Client: The target is a bacterial T9SS type A sorting domain-containing protein: MVWKRALSDFGITSVNQINDEIPSGFELKQNYPNPFNPSTSIQFSVQSSRYVSLKVYDVVGREIATLVNNELPAGSYKYDFDGSKLSSGIYFYRLISGSFSEIKKMALIK

The starting binder is a nanobody: QVQLVESGGGLVQAGGSLRLSCAASGSISNVPREGWYRQAPGKQRELVAAIIFDIYIHYADSVKGRFTLSRDNAKNTVYLQMNSLKPEDTAVYYCNVKLGGSYWGQGTQVTVSS

Folding the sequences together gives this model.
Amino acid sequence: MVWKRALSDFGITSVNQINDEIPSGFELKQNYPNPFNPSTSIQFSVQSSRYVSLKVYDVVGREIATLVNNELPAGSYKYDFDGSKLSSGIYFYRLISGSFSEIKKMALIK
Amino acid sequence: QVQLVESGGGLVQAGGSLRLSCAASGSISNVPREGWYRQAPGKQRELVAAIIFDIYIHYADSVKGRFTLSRDNAKNTVYLQMNSLKPEDTAVYYCNVKLGGSYWGQGTQVTVSS
């Protein structure tokens, strides 16, 4: 119970572990649905317990949201992203953990 | 630390073309933003064109269809091809890279006369 408050205290609101299996590697999946209106699911994998950054950027490279910015144990994760307050357009989300870095493009169509 | 050197500015008549170059001191890839801003006297600096994460190119509405941004990865150089230039394009043009912080070149003057 206490660490659930600690996770929300670090700005984690919707990240959920999918299962207990240890992934074969770090991965950032394409969001689904894409295009989305106004919600989409972002899935990613963490091979080893490590600090994880998952952030959203707009079409001019401006950071507009931080979805994950904390240590996560090894596992597979899902974040339900709500774009209801954003304008229709192209957005980018980037996962960084140690030397791993991947970026994906997503389209919000309201 | 990244150093940026602009070149290619100058005086050109309306309807003419210029090609700006921005050479970086090191390899730059997959950064949030790499491109060009401009600032006319008495105005705020505005984004002209930028490569976003090496996967998207953004253009300001005022330059779409006239300006083309490209990158030569082997030379760590970004080019801004400016066609159909108008007096309104007169400004100091600045190369910009966002890599943690923002890095700026010294600027190159573009003057469009007629």

Consultant: Every structure and binding outcome here is computed from modelled complexes, not measured.

Client: Numbering each chain sequentially, the first trial is F53->L + K98->I. The binder's F53, in CDR2, rests against target Y57, F92 and I103, while K98 in CDR3 grazes target G61. Would the variant lose grip?

Consultant: Yes, its predicted grip loosens sharply, and no reliable binding arrangement emerges. Leucine may be a poor substitute for a flat ring among aromatic neighbours, but either mutation could be responsible.

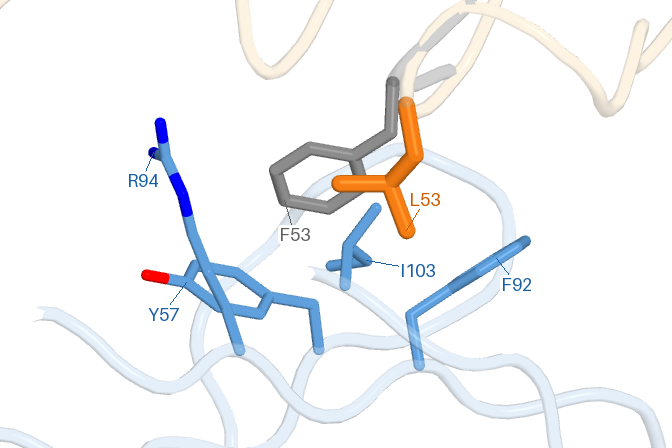
F53->L overlaid on the earlier pose near target Y57, F92 and I103, with the old side chain gray, the new one orange and target residues blue. Only one of the repeated predictions is pictured each time, with dashes for its possible hydrogen bonds; some don't hold up in repeat predictions, and the text doesn't count them.

Client: The binder's H58, in CDR2, leans on target V60. How does H58->E alter recognition?

Consultant: Predicted recognition worsens greatly, leaving the binder's placement uncertain. A charge beside a greasy valine could be costly, since it gives up water without gaining a partner.

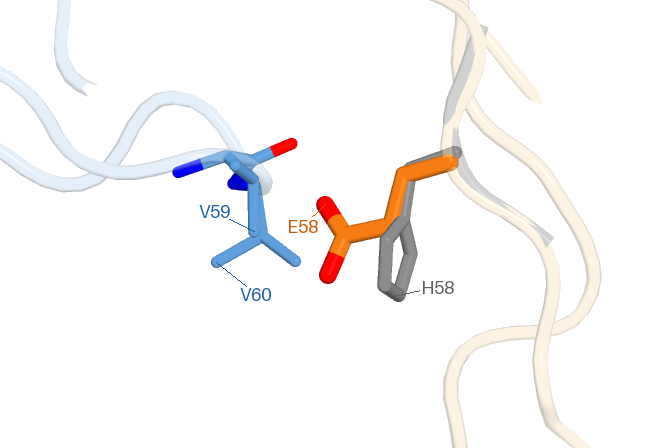
H58->E overlaid on the earlier pose beside target V59 and V60.

Client: In CDR1, N30 brushes target R94, S101 and I103, and P32 sits against G61. What does N30->G + P32->M do to affinity?

Consultant: There is no discernible effect on predicted affinity, so we keep the starting design. G30 has no lasting contact, and M32 lies against target Y57. Binder Y56 reaches target I90, while binder I52 leaves G61. These gains and losses may cancel.

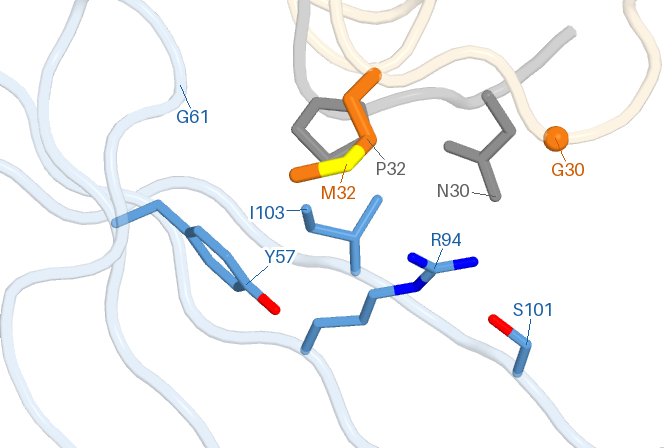
N30->G + P32->M with target Y57, G61, R94, S101 and I103.

Client: In CDR2, I52 touches target V59, V60, G61 and F92, and Y56 touches V59 and F92. Does I52->R + Y56->L strengthen, weaken or preserve binding?

Consultant: It weakens binding severely, by this estimate, with no dependable pose. A long, charged side chain probably suits this nonpolar patch badly, though losing the tyrosine ring could matter too.

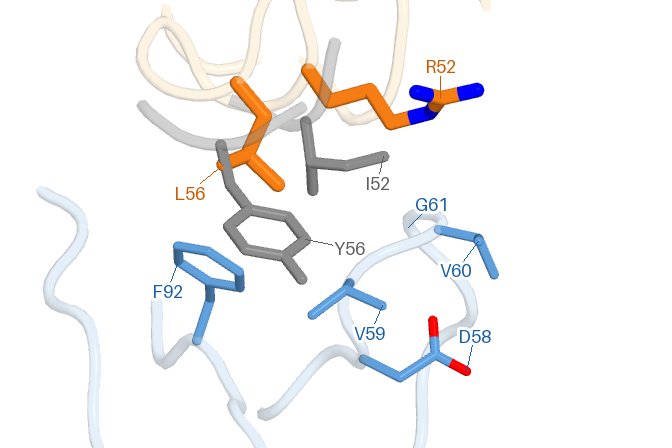
I52->R + Y56->L near target V59, V60, G61 and F92.

Client: Would F53->T alone, replacing the ring that meets target Y57, F92 and I103, cost the binder its grip?

Consultant: Yes, the modelled grip is far looser, and the binder finds no convincing position. Small, polar threonine presumably cannot cover the same hydrophobic surface.

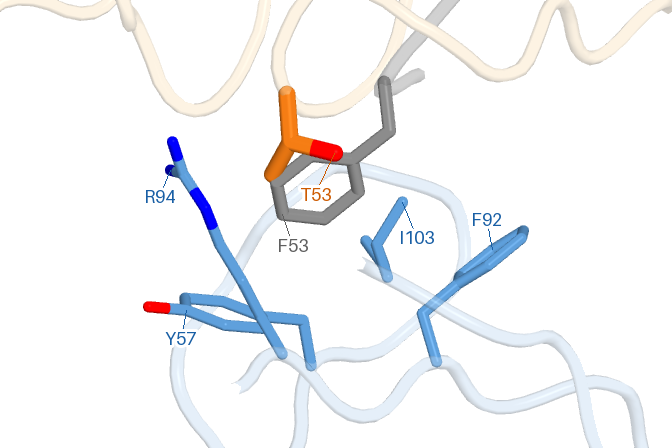
F53->T near target Y57, F92, R94 and I103.

Client: I52->E + F53->L changes the neighbours covering target V59 to G61, Y57, F92 and I103. How does recognition respond?

Consultant: It is predicted to worsen greatly, with no trustworthy complex. Adding charge to a greasy patch and removing a ring are both plausible causes that this pair cannot separate.

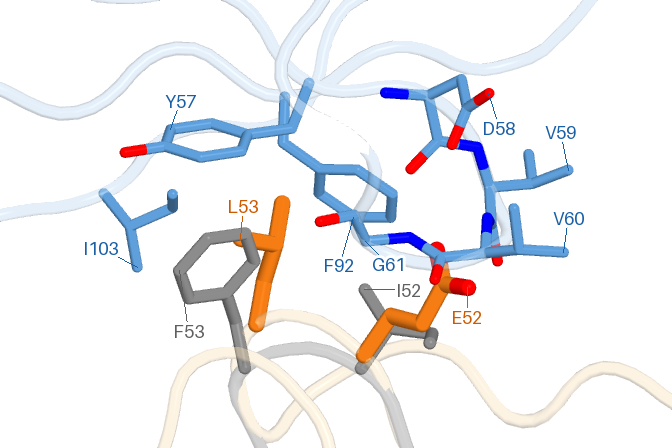
I52->E + F53->L overlaid on the earlier pose near target Y57, V59, V60, F92 and I103.

Client: F53->I keeps a hydrophobic residue facing target Y57, F92 and I103. What is the effect on affinity?

Consultant: Computed affinity falls steeply, and the pose is unresolved. Greasiness alone seems insufficient, which suggests the ring's breadth and flatness matter.

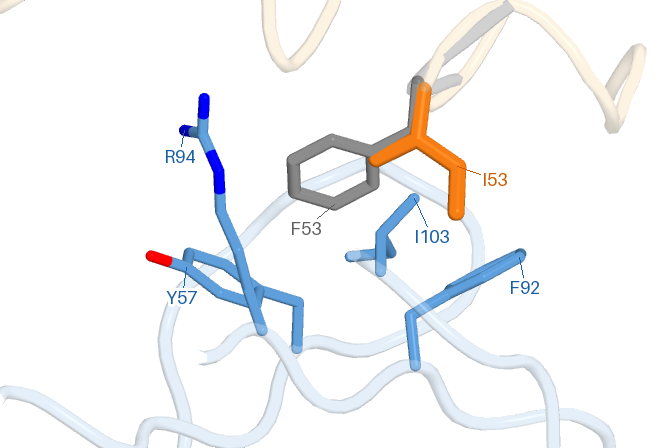
F53->I overlaid on the earlier pose near target Y57, F92 and I103.

Client: What is your estimate for H58->M, replacing the histidine against target V60?

Consultant: Much weaker predicted binding, without a settled pose. Methionine is neutral, so charge cannot be the whole story here. Long, flexible side chains may simply fit poorly.

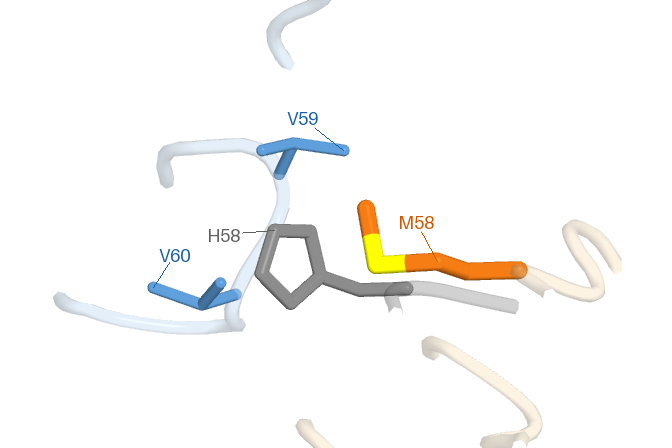
H58->M beside target V59 and V60.

Client: N30->K + P32->L replaces the light touch on target R94, S101 and I103 and the proline against G61. Would it lose grip?

Consultant: Yes, the predicted grip loosens, and no clear placement emerges. Lysine might be repelled by R94, or leucine might fit the loop badly.

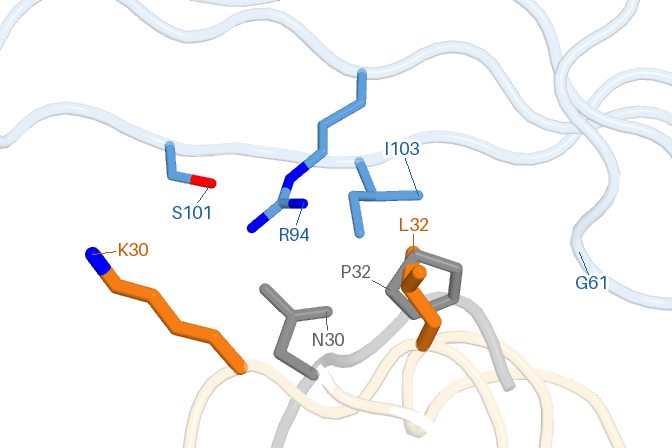
N30->K + P32->L near target G61, R94, S101 and I103.

Client: How does P32->I alone, at that contact with target G61, alter recognition?

Consultant: Predicted recognition improves, making this the best design so far. I32 still touches G61, while binder Y56 gains target I90 and binder I52 loses G61. Those same shifts accompanied N30->G + P32->M, so they don't explain the gain. Isoleucine's branched shape may suit the loop.

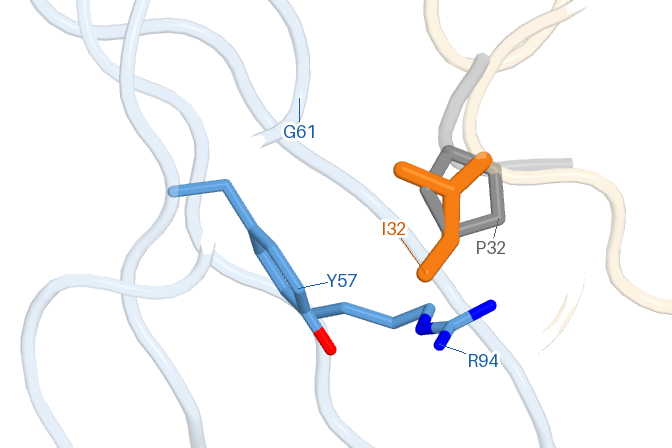
P32->I with target Y57, G61 and R94.

Client: With I32 now against target G61, what does I32->F do to affinity?

Consultant: Expected affinity drops heavily, and the binder has no reliable pose. Glycine lets a partner approach the backbone closely, and a rigid ring may be too bulky there.

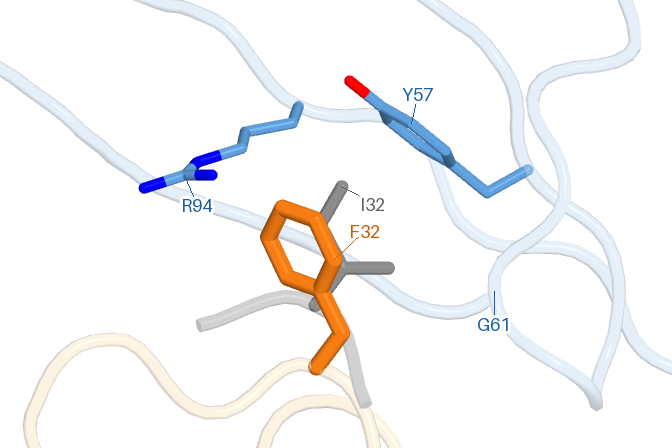
I32->F near target Y57, G61 and R94.

Client: R33 in CDR1 hydrogen-bonds to the target's V60 backbone, and Y56 contacts V59, I90 and F92. Does R33->P + Y56->W strengthen, weaken or preserve binding?

Consultant: By this estimate it weakens binding drastically, leaving the complex ill-defined. Proline cannot donate a hydrogen bond and tryptophan needs more room, so either could be at fault.

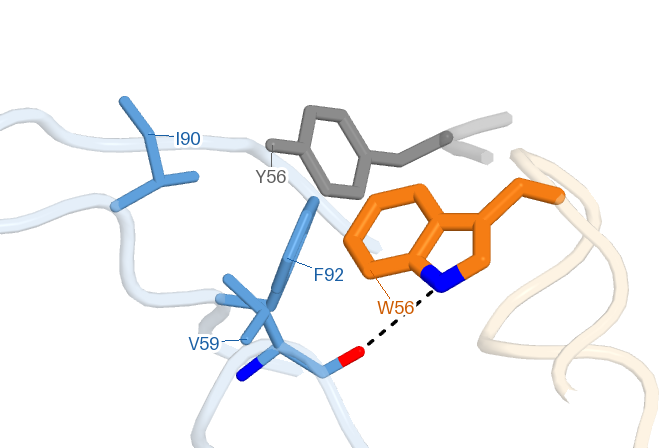
Y56->W near target V59, I90 and F92.

Client: Binder I32 rests on target G61, which binder K98 only skims. Would I32->R + K98->R lose grip?

Consultant: Yes, it loosens in the prediction. R32 lies against target Y57, and R98 has no consistent contact. Binder N30 gains a hydrogen bond to target R94, but F53 loses the contact it has with R94 in the best design so far. The lost packing may outweigh that bond.

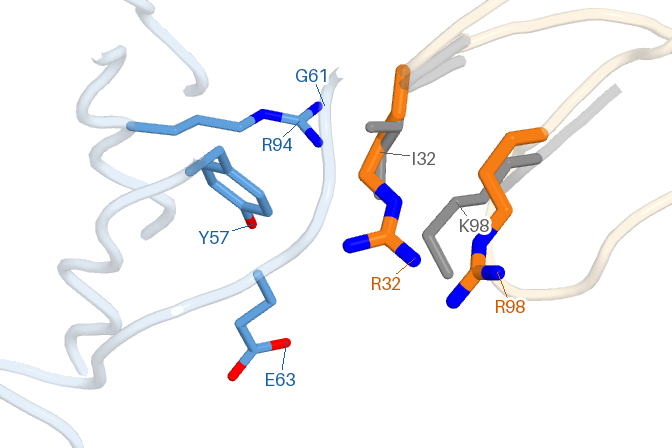
I32->R + K98->R with target Y57, G61, E63 and R94.

Client: F53 currently meets target Y57, F92, R94 and I103. How does F53->V alter recognition?

Consultant: Modelled recognition worsens, although V53 touches all four. Binder N30 gains target I96, V31 makes a backbone hydrogen bond to R94, and I52 regains G61, while Y56 loses I90. Valine probably covers the same neighbours less fully than a ring.

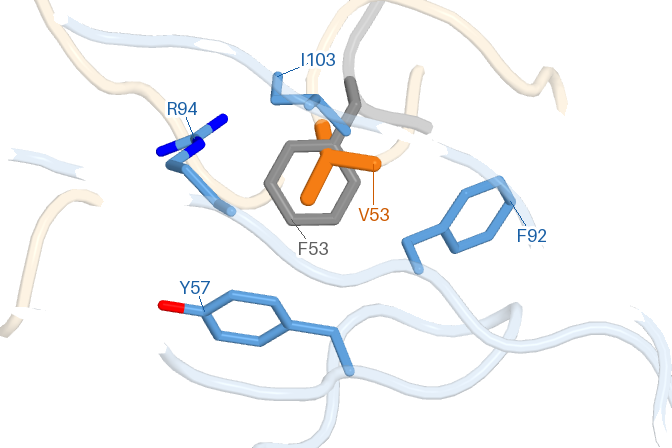
F53->V with target Y57, F92, R94 and I103.

Client: Binder N30 hydrogen-bonds through its backbone to target R94. What is the effect of N30->E on affinity?

Consultant: Predicted affinity is about the same, so it isn't kept. E30 forms a salt bridge with R94 and a hydrogen bond to target S101. These may only repay the lost backbone bond and the cost of shedding water.

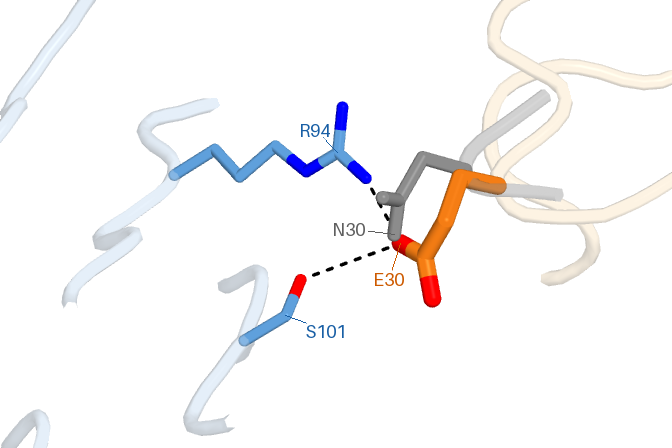
N30->E with target R94 and S101.

Client: What is your estimate for N30->L + H58->S, given N30's backbone bond to target R94 and H58's contact with V60?

Consultant: Binding is predicted to strengthen, and both mutations join the best design so far. L30 keeps the backbone bond, while S58 trades packing on V60 for a hydrogen bond to the target's V59 backbone. Binder I55 loses target I103. A small hydroxyl may suit that backbone, but neither mutation can take sole credit.

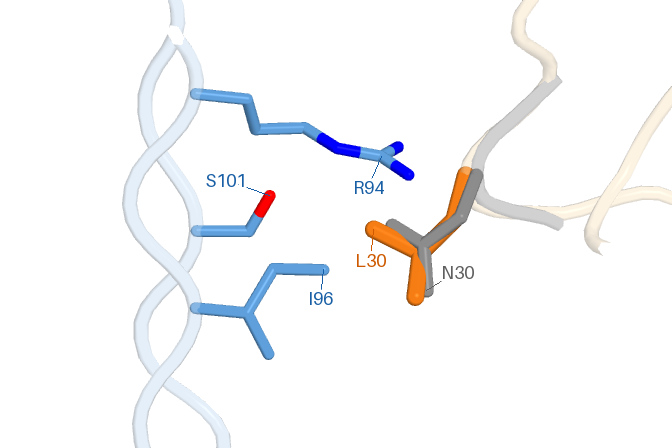
N30->L with target R94, I96 and S101.

Client: L30->Y + S58->L changes the residues bonded to target R94 and V59. Would it lose grip?

Consultant: Yes, badly, according to the prediction. Y30 keeps the R94 bond, contacts target I96 and S101, and hydrogen-bonds to the target's G98 backbone. L58 rests on V60, and binder Y56 now bonds to the V59 backbone. However, binder L47, in the framework, loses V60, and I52 loses V59 and F92. The added bulk may lever the central contacts apart.

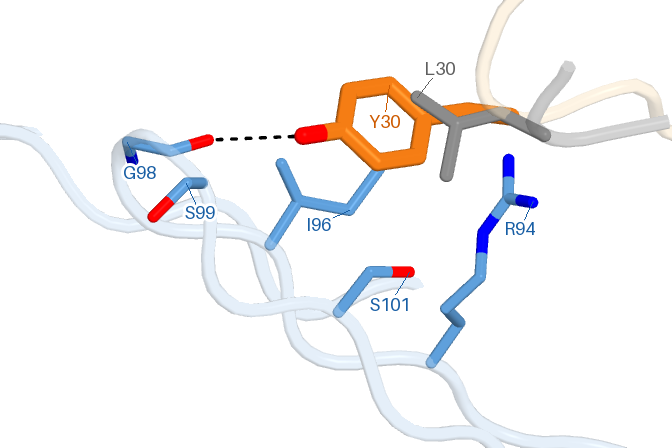
L30->Y with target R94, I96, G98 and S101.

Client: How does S58->V alone, replacing the serine bonded to the target's V59 backbone, alter recognition?

Consultant: Computed recognition worsens. V58 only grazes V59 and has no hydroxyl to offer, which suggests serine's polar contact is useful in this design.

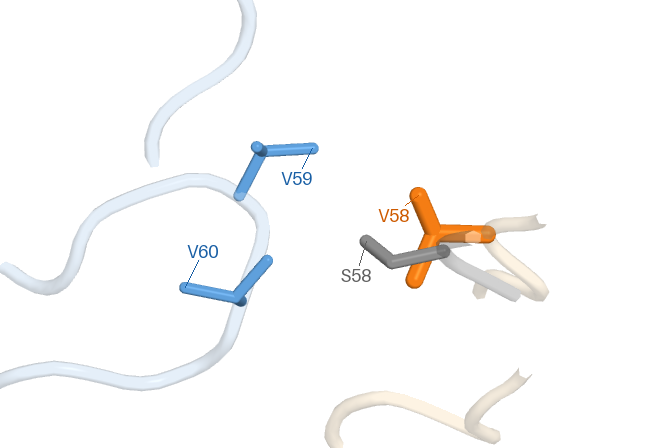
S58->V beside target V59 and V60.

Client: Binder I52 lies against target V59, V60, G61 and F92, while S102 in CDR3 has no regular contact. What does I52->T + S102->D do to affinity?

Consultant: Predicted affinity increases, and both mutations are kept. T52 rests on V59 and hydrogen-bonds to its backbone, while S58 gives up its own bond there. Threonine may succeed by combining a compact, branched shape with a hydroxyl. D102 has no lasting contact either, but an indirect contribution can't be excluded.

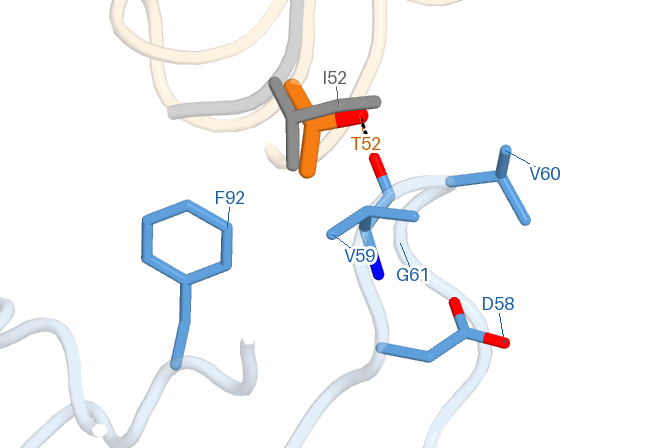
I52->T with target D58, V59, V60, G61 and F92.

Client: Which design is best overall?

Consultant: The one carrying N30->L + P32->I + I52->T + H58->S + S102->D, which has a confidently modelled interface and far better predicted binding than the start: QVQLVESGGGLVQAGGSLRLSCAASGSISLVIREGWYRQAPGKQRELVAAITFDIYISYADSVKGRFTLSRDNAKNTVYLQMNSLKPEDTAVYYCNVKLGGDYWGQGTQVTVSS

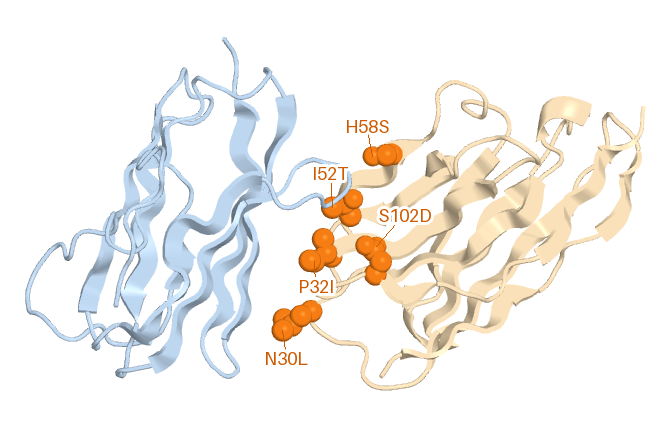
The whole final complex, with the target pale blue, the binder pale orange and side chains that differ from the start as orange spheres.

Client: What does this target want from a binder?

Consultant: The predictions favor hydrophobic cover over its strands and hydrogen bonds to its loop backbone. On the strands, they favor the ring of binder F53 against target Y57, F92, R94 and I103, with I55 and Y56 also covering F92. Along the loop, binder R33 bonds to V60, T52 bonds to V59, and I32 and K98 rest on G61. R33, Y56 and K98 change only in paired mutations and I55 never changes, so their individual needs are less certain.

Binder position 32 does best with isoleucine, and 58 with a small, polar serine, even though its bond is absent from the final model. Position 30 seems more tolerant, reaching target R94 through its backbone, and a salt bridge there adds no clear benefit.

The predictions argue against losing the ring at 53, adding one at 32, or putting glutamate or aliphatic side chains at 58. On evidence from paired mutations alone, they also disfavor charge at 52.